Designing a nanobody against a Pseudomonas mendocina GNAT family acetyltransferase

The starting design is a 115-residue nanobody (VHH) that has no well-defined modelled position on its target, a GNAT family acetyltransferase from Pseudomonas mendocina.

Target sequence: MWRAAVESGQPELLVGKDGCDVLGWVAFGACRDQDAKPFQAEIWAIYIAPTDWSSGIGRQLWQQARDMLSQQGYSTCSLWVLAENERAIRFYRSIGFVADDIAARQIELGGRLLQQGRYVCRIDV

Starting design: QLQLVESGGGLVQAGGSMRLSCAASRNMENAAMGWHRQAPGKQRELVAKIGPLITDTADSVKGRFTISRDNTKNTVYLQMNSLKVEDTAVYYCAASDYGSNDSYWGQGTQVTVSS

Modelled complex:
Amino acid sequence: MWRAAVESGQPELLVGKDGCDVLGWVAFGACRDQDAKPFQAEIWAIYIAPTDWSSGIGRQLWQQARDMLSQQGYSTCSLWVLAENERAIRFYRSIGFVADDIAARQIELGGRLLQQGRYVCRIDV
Amino acid sequence: QLQLVESGGGLVQAGGSMRLSCAASRNMENAAMGWHRQAPGKQRELVAKIGPLITDTADSVKGRFTISRDNTKNTVYLQMNSLKVEDTAVYYCAASDYGSNDSYWGQGTQVTVSS
Repeated sequence: MWRAAVESGQPELLVGKDGCDVLGWVAFGACRDQDAKPFQAEIWAIYIAPTDWSSGIGRQLWQQARDMLSQQGYSTCSLWVLAENERAIRFYRSIGFVADDIAARQIELGGRLLQQGRYVCRIDV
Repeated sequence: QLQLVESGGGLVQAGGSMRLSCAASRNMENAAMGWHRQAPGKQRELVAKIGPLITDTADSVKGRFTISRDNTKNTVYLQMNSLKVEDTAVYYCAASDYGSNDSYWGQGTQVTVSS
């Protein structure tokens, strides 16, 4: 069964497939934030099909991305998530991400202001 | 509190070599230090990192670039061999203090590789 990066460069992409079905993917690379620390990476985007949130594919994609980032010399990895997305936050906490309480930003979507929080994980263990 | 000063950049022909230096204003023996680069229009990328125990080098420069440290001079070096035009970028020294979680960036030094 497939498990390969699709594109080298920024971001890198890992895709989880079962036959022809895409179960999820993760895009990752250097941290893009203005306050990025020297050895901080970022999950740029992640998608896990809703039917697969309890299947472990998200953890497996994270583990592979983490290992690649660690081999490249990164020490931490960050991501941004909507503050109201409790399912995603629960998942990120379960894989070792901790809220960065001083980092917050807003985006406007459909006339609504939505809060995003940043989460950070050590990956050089 | 900590200053990082890069030197050694400039113009070099493809296939040539160049060594960058980064002097720290205090002892960094127990810190991670490293080099990033940013080419025009590109995202900054980590090139090489040296910690107390291990070194890491980006795949794009493996076998060509070597990072080293002289703790008696508080200086980290990037030896760049077999330079290619795509190595043209501003190179930034960076440091992260494990204990205090503080991080620092240098001002950058231009490396230009001509064909």

Every structure and binding outcome here is a computer prediction, and none has been measured. Residues are numbered sequentially along each chain, so the nanobody's numbers do not follow an antibody scheme. Each design makes one substitution in the parent, meaning the best design up to that point.

1. Leucine in place of Ser96, in the binder's CDR3, gives a large predicted gain. With serine there is no reliable docking arrangement, whereas with leucine the nanobody settles onto the target and the new side chain rests against target Phe39. Swapping a small hydroxyl group for a branched hydrocarbon plausibly gives this aromatic loop residue a nonpolar partner and helps anchor the complex. This design becomes the parent.

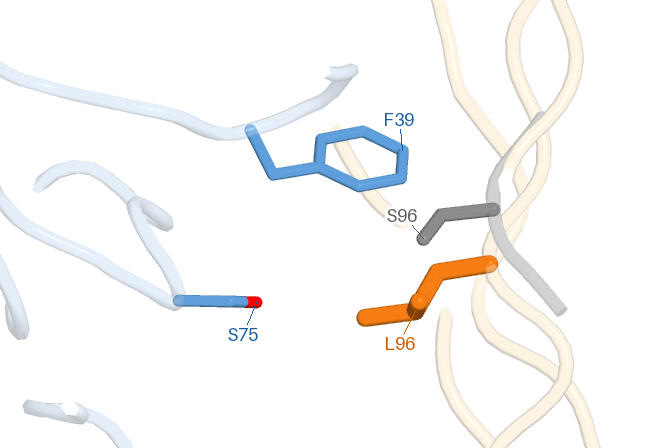
Leucine in place of Ser96 beside target Phe39 and Ser75, with the old side chain in gray, the new one in orange and target residues in blue. Here and below, any dashes link polar atoms that lie close in one sampled model; the discussion ignores those that don't recur across predictions.

2. Arginine in place of Gly34, in CDR1, brings a large predicted loss. The parent's glycine only grazes target Phe39, and with arginine the nanobody can no longer be placed with confidence. Glycine has no side chain, so a likely reading is that a long, charged one finds no room this near the ring. Gly34 stays.

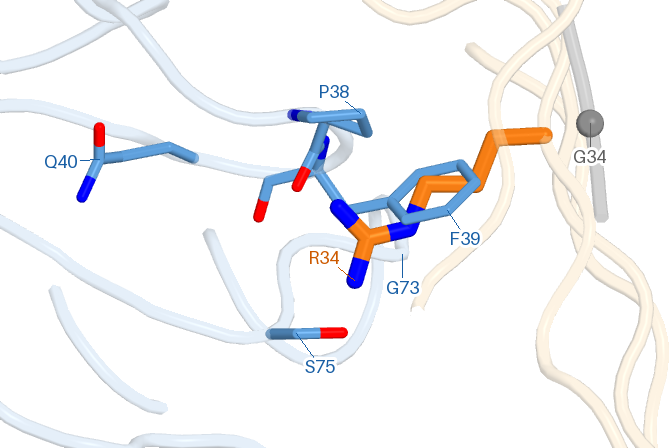
Arginine in place of Gly34, overlaid on the parent's pose, with target Pro38, Phe39, Gln40, Gly73 and Ser75.

3. With glutamate in place of Ser103, in CDR3, the predicted loss is large. Serine lies against target Pro38, while the glutamate design has no settled binding mode. A proline ring offers nothing to pair with a carboxylate, and the compact, neutral serine may simply fit beside it better. The substitution is dropped.

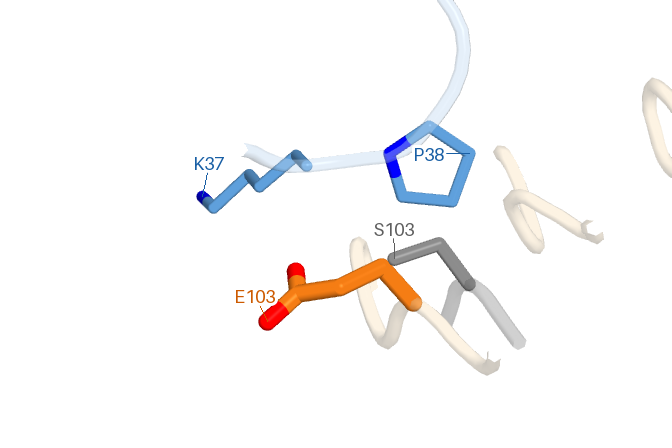
Glutamate in place of Ser103, shown with target Lys37 and Pro38.

4. Asparagine in place of Asp56, in CDR2, produces a large predicted gain. Aspartate contacts target Gly73. Asparagine keeps that contact, adds packing against target Gln72 and forms a hydrogen bond to the backbone of target Gln71, where a helix gives way to a loop. Helix ends of this kind tend to expose carbonyl oxygens, which probably suit a hydrogen-bond-donating amide better than a similarly sized carboxylate. The new parent carries both Asn56 and Leu96.

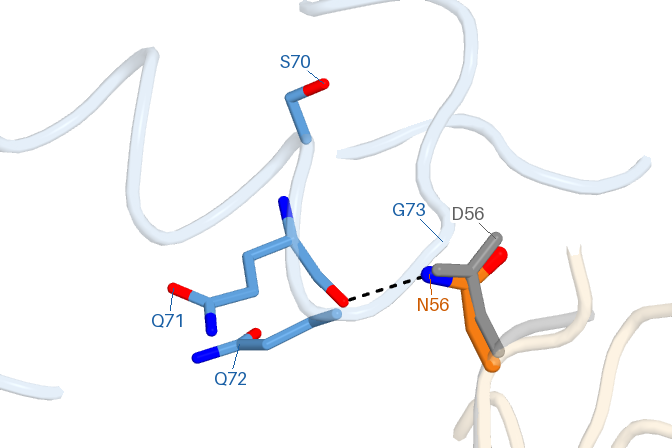
Asparagine in place of Asp56, alongside target Ser70, Gln71, Gln72 and Gly73.

5. Proline in place of Ser103 results in a large predicted loss. The new CDR3 residue still meets target Pro38, as serine does, but elsewhere binder Ala94 loses its contact with target Phe39. Proline restricts the backbone and lacks an amide hydrogen, so it may reshape CDR3 enough to disturb nearby packing. Keeping the local contact is evidently not enough, and the parent retains its serine.

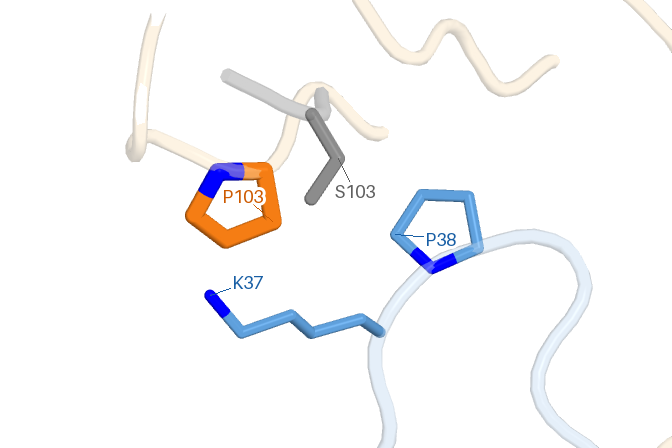
Proline in place of Ser103, next to target Lys37 and Pro38.

6. Aspartate in place of Asn101, in CDR3, leaves predicted binding essentially unchanged. Both side chains make only glancing contact with target Arg122, on a strand. A negative charge near arginine might suggest a salt bridge, but none appears in the model, perhaps because the contact is too marginal. The parent keeps Asn101.

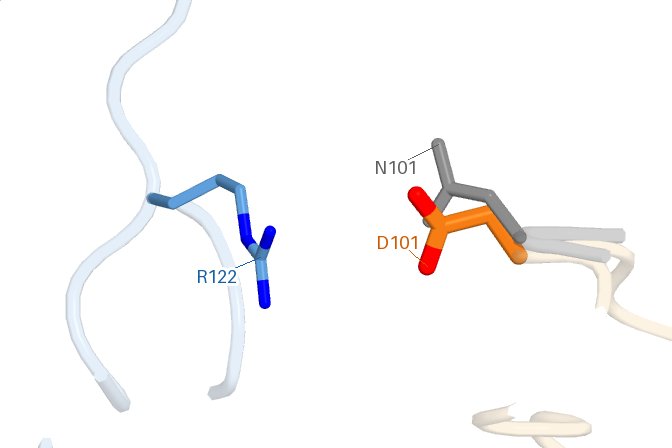
Aspartate in place of Asn101, with target Arg122.

7. Putting methionine in place of Gly34 causes a large predicted loss. Glycine's faint contact with target Phe39 gives way to a complex with no dependable arrangement. Methionine is neutral, flexible and usually a good partner for aromatic rings, so its sharing arginine's fate points toward bulk as the problem at this CDR1 position. It is not carried forward.

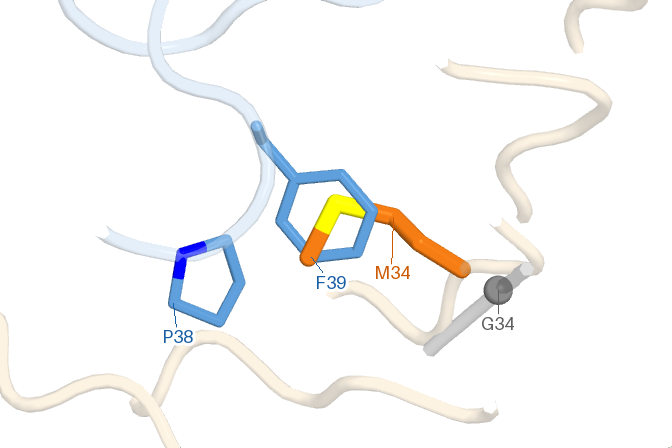
Methionine in place of Gly34, superimposed on the parent's pose, with target Pro38 and Phe39.

8. Threonine in place of Ser100, in CDR3, yields no appreciable predicted gain or loss. Neither residue is in sustained contact with the target. Threonine preserves the hydroxyl and adds a methyl group, which apparently has nothing to engage, so the parent is unchanged.

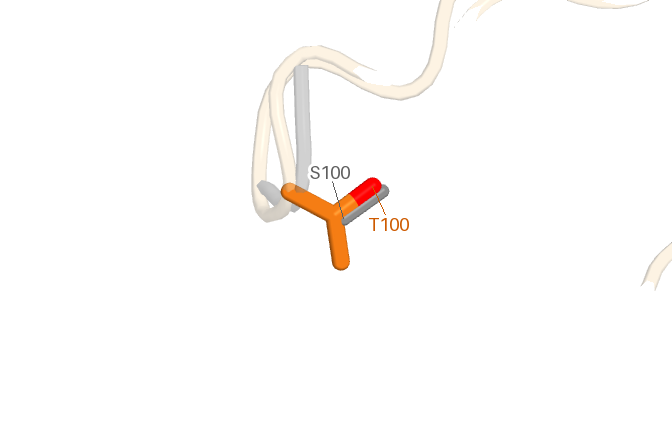
Threonine in place of Ser100, with no target residue near enough to be drawn.

9. For glutamine in place of Asn101, the prediction is about level with the parent. The amide sits on a longer side chain, yet it only brushes target Arg122, just as asparagine does. Together with the aspartate result, this suggests a position on the rim of the interface, where modest changes of length or charge matter little. Asn101 remains.

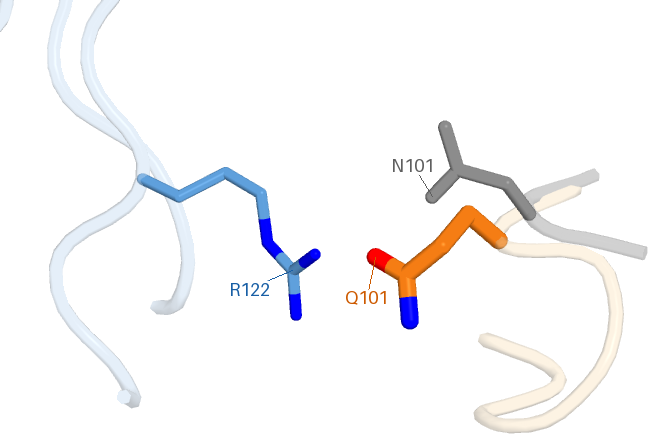
Glutamine in place of Asn101, near target Arg122.

10. Leucine in place of Gly34 leads to a large predicted loss. Where glycine sits just within reach of target Phe39, leucine leaves the nanobody without a convincing placement. The same side chain helps at binder position 96, beside the same ring, so being near a hydrophobic residue is not sufficient reason to add one. There presumably has to be space for it too, and the glycine is kept.

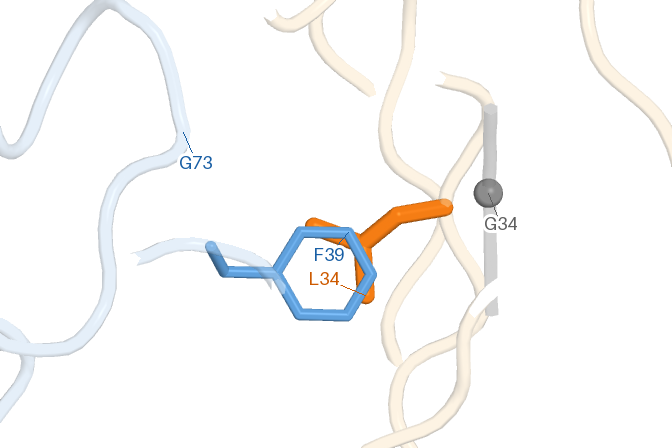
Leucine in place of Gly34, laid over the parent's pose, with target Phe39 and Gly73.

11. Isoleucine in place of Gly34 also comes out as a large predicted loss. The parent's light contact with target Phe39 is again replaced by uncertain docking. Isoleucine branches right next to the backbone, where glycine leaves the most room. With charged, flexible and branched side chains all faring badly, glycine probably contributes either clearance or a backbone conformation that they cannot adopt. The parent stands.

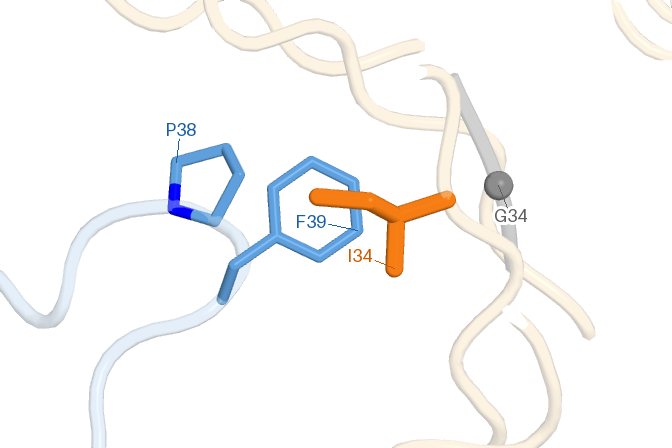
Isoleucine in place of Gly34, overlaid on the parent's pose, with target Pro38 and Phe39.

12. Arginine in place of Ser103 incurs a large predicted loss. Serine's packing against target Pro38 goes, along with any well-defined complex. Since glutamate does the same, the sign of the charge is unlikely to be the explanation. Taking proline into account as well, this CDR3 position seems to need a small residue that leaves the backbone unconstrained. Ser103 is retained.

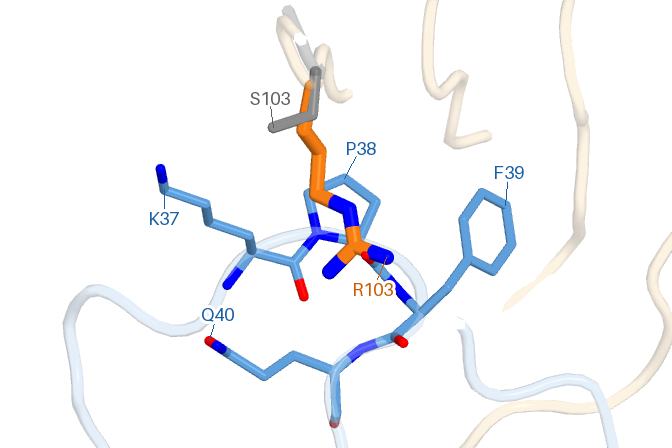
Arginine in place of Ser103, superimposed on the parent's pose, with target Lys37, Pro38, Phe39 and Gln40.

13. With leucine in place of Ala94, at the base of CDR3, there is a large predicted loss. Alanine nestles against target Pro38 and Phe39, but the leucine design cannot be docked reliably. Nonpolar chemistry should suit those rings, so the likelier trouble is that alanine's methyl group already fills the available space. The substitution is set aside.

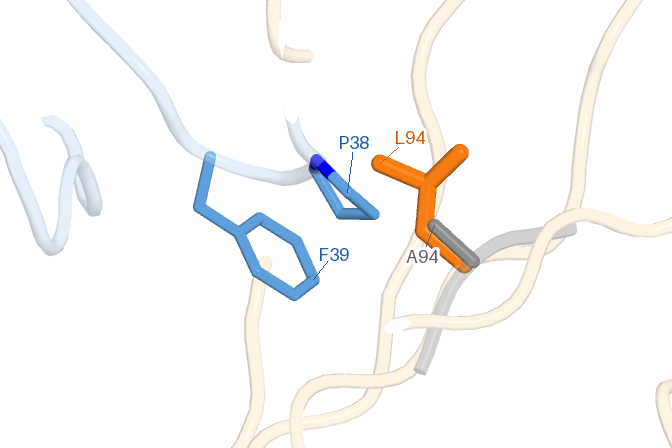
Leucine in place of Ala94, beside target Pro38 and Phe39.

14. Isoleucine in place of Ala94 likewise gives a large predicted loss. Alanine's fit against target Pro38 and Phe39 is lost, and no clear binding orientation emerges. Isoleucine has about the same volume as leucine but branches differently, which suggests that rearranging this much bulk does not make it fit. Ala94 stays.

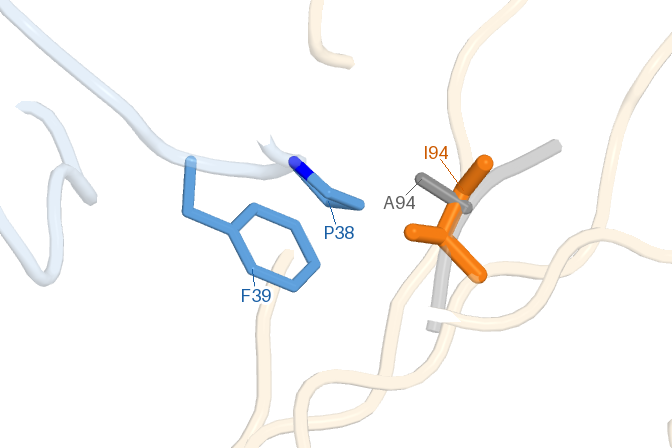
Isoleucine in place of Ala94, shown with target Pro38 and Phe39.

15. Valine in place of Ala94 is a clear predicted loss, though a milder one than leucine or isoleucine. Valine maintains alanine's contacts with target Pro38 and Phe39, but binder His36, in the framework, loses its packing against both. The extra methyl groups may hold the target loop away from the histidine. That would fit a penalty that grows with side-chain size, and the parent keeps alanine.

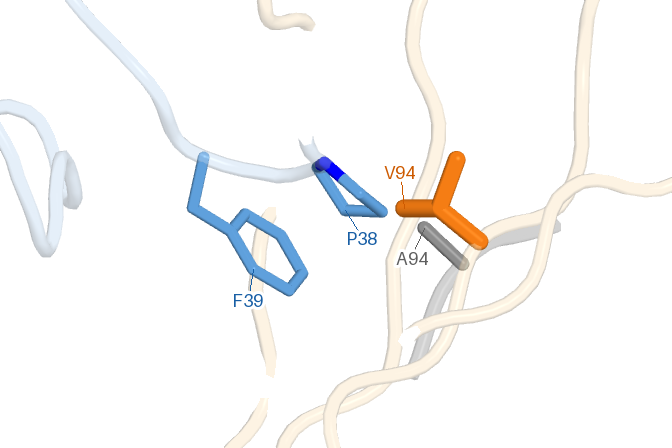
Valine in place of Ala94, next to target Pro38 and Phe39.

16. Phenylalanine in place of Ala95, in CDR3, makes little difference to predicted binding. Like alanine, it only skims target Pro38 and Phe39. Such tolerance of a large ring, immediately after the size-sensitive position 94, suggests that this side chain points away from the tightly packed surface. With no benefit evident, it is not adopted.

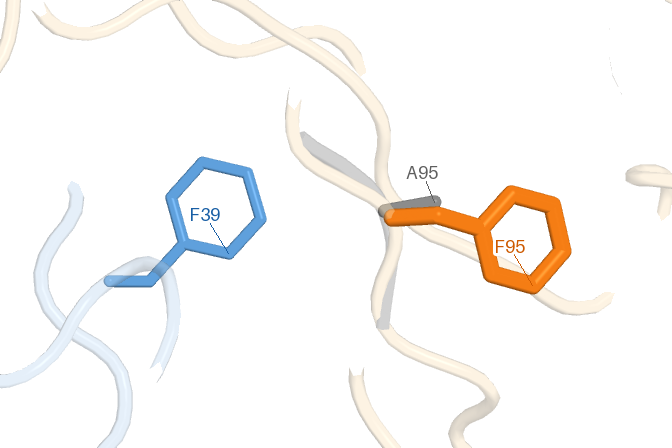
Phenylalanine in place of Ala95, with target Phe39.

The best design overall is design 4, with leucine in place of Ser96 and asparagine in place of Asp56. It shows a large predicted gain over the start, although confidence in its modelled interface is only moderate.

Final design: QLQLVESGGGLVQAGGSMRLSCAASRNMENAAMGWHRQAPGKQRELVAKIGPLITNTADSVKGRFTISRDNTKNTVYLQMNSLKVEDTAVYYCAALDYGSNDSYWGQGTQVTVSS

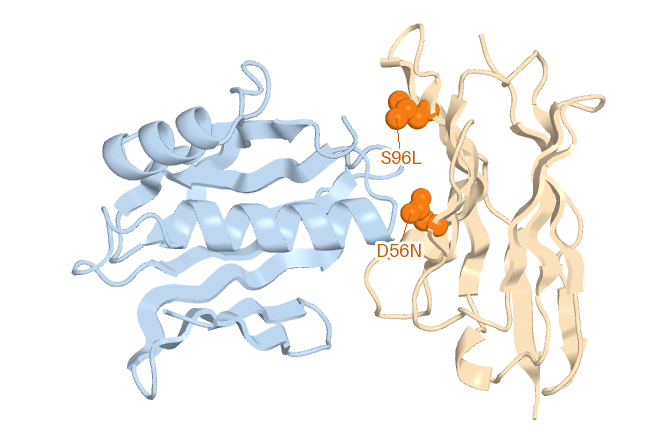
The whole final complex, with the target in pale blue, the binder in pale orange and the substituted side chains, Asn56 and Leu96, as orange spheres.

The predictions favor a binder that fits closely around the target's Pro38 and Phe39. On the binder, Leu96 supplies a hydrophobic partner for the phenylalanine, Ser103 lies against the proline, and Ala94 meets both. The framework contributes substantially. His36 contacts both rings and hydrogen-bonds to the backbone of target Phe39, while Trp105 rests on target Lys37 and Pro38 and hydrogen-bonds to the backbone of target Ala36. Binder Gln43 adds contact with target Arg32, and binder Leu46 spans target Phe39, Gly73 and Tyr74.

Around the neighboring helix end and loop, the predictions favor hydrogen-bond donors. Binder Asn56 bonds to the backbone of target Gln71. Binder Lys49, in CDR2, bonds to target Ser75 and the Gly73 backbone while also lying against Phe39. The roles of Lys49 and the framework residues rest on modelled contacts alone, since no design varies them.

For better predicted binding, then, use a hydrophobic side chain such as leucine at binder position 96 and a neutral amide at 56, and keep Gly34, Ala94 and Ser103. Avoid added bulk at 34 and 94, even when it is hydrophobic, and avoid long charged residues or proline at 103. Positions 95, 100 and 101 tolerate the substitutions tried but offer no predicted gain from them.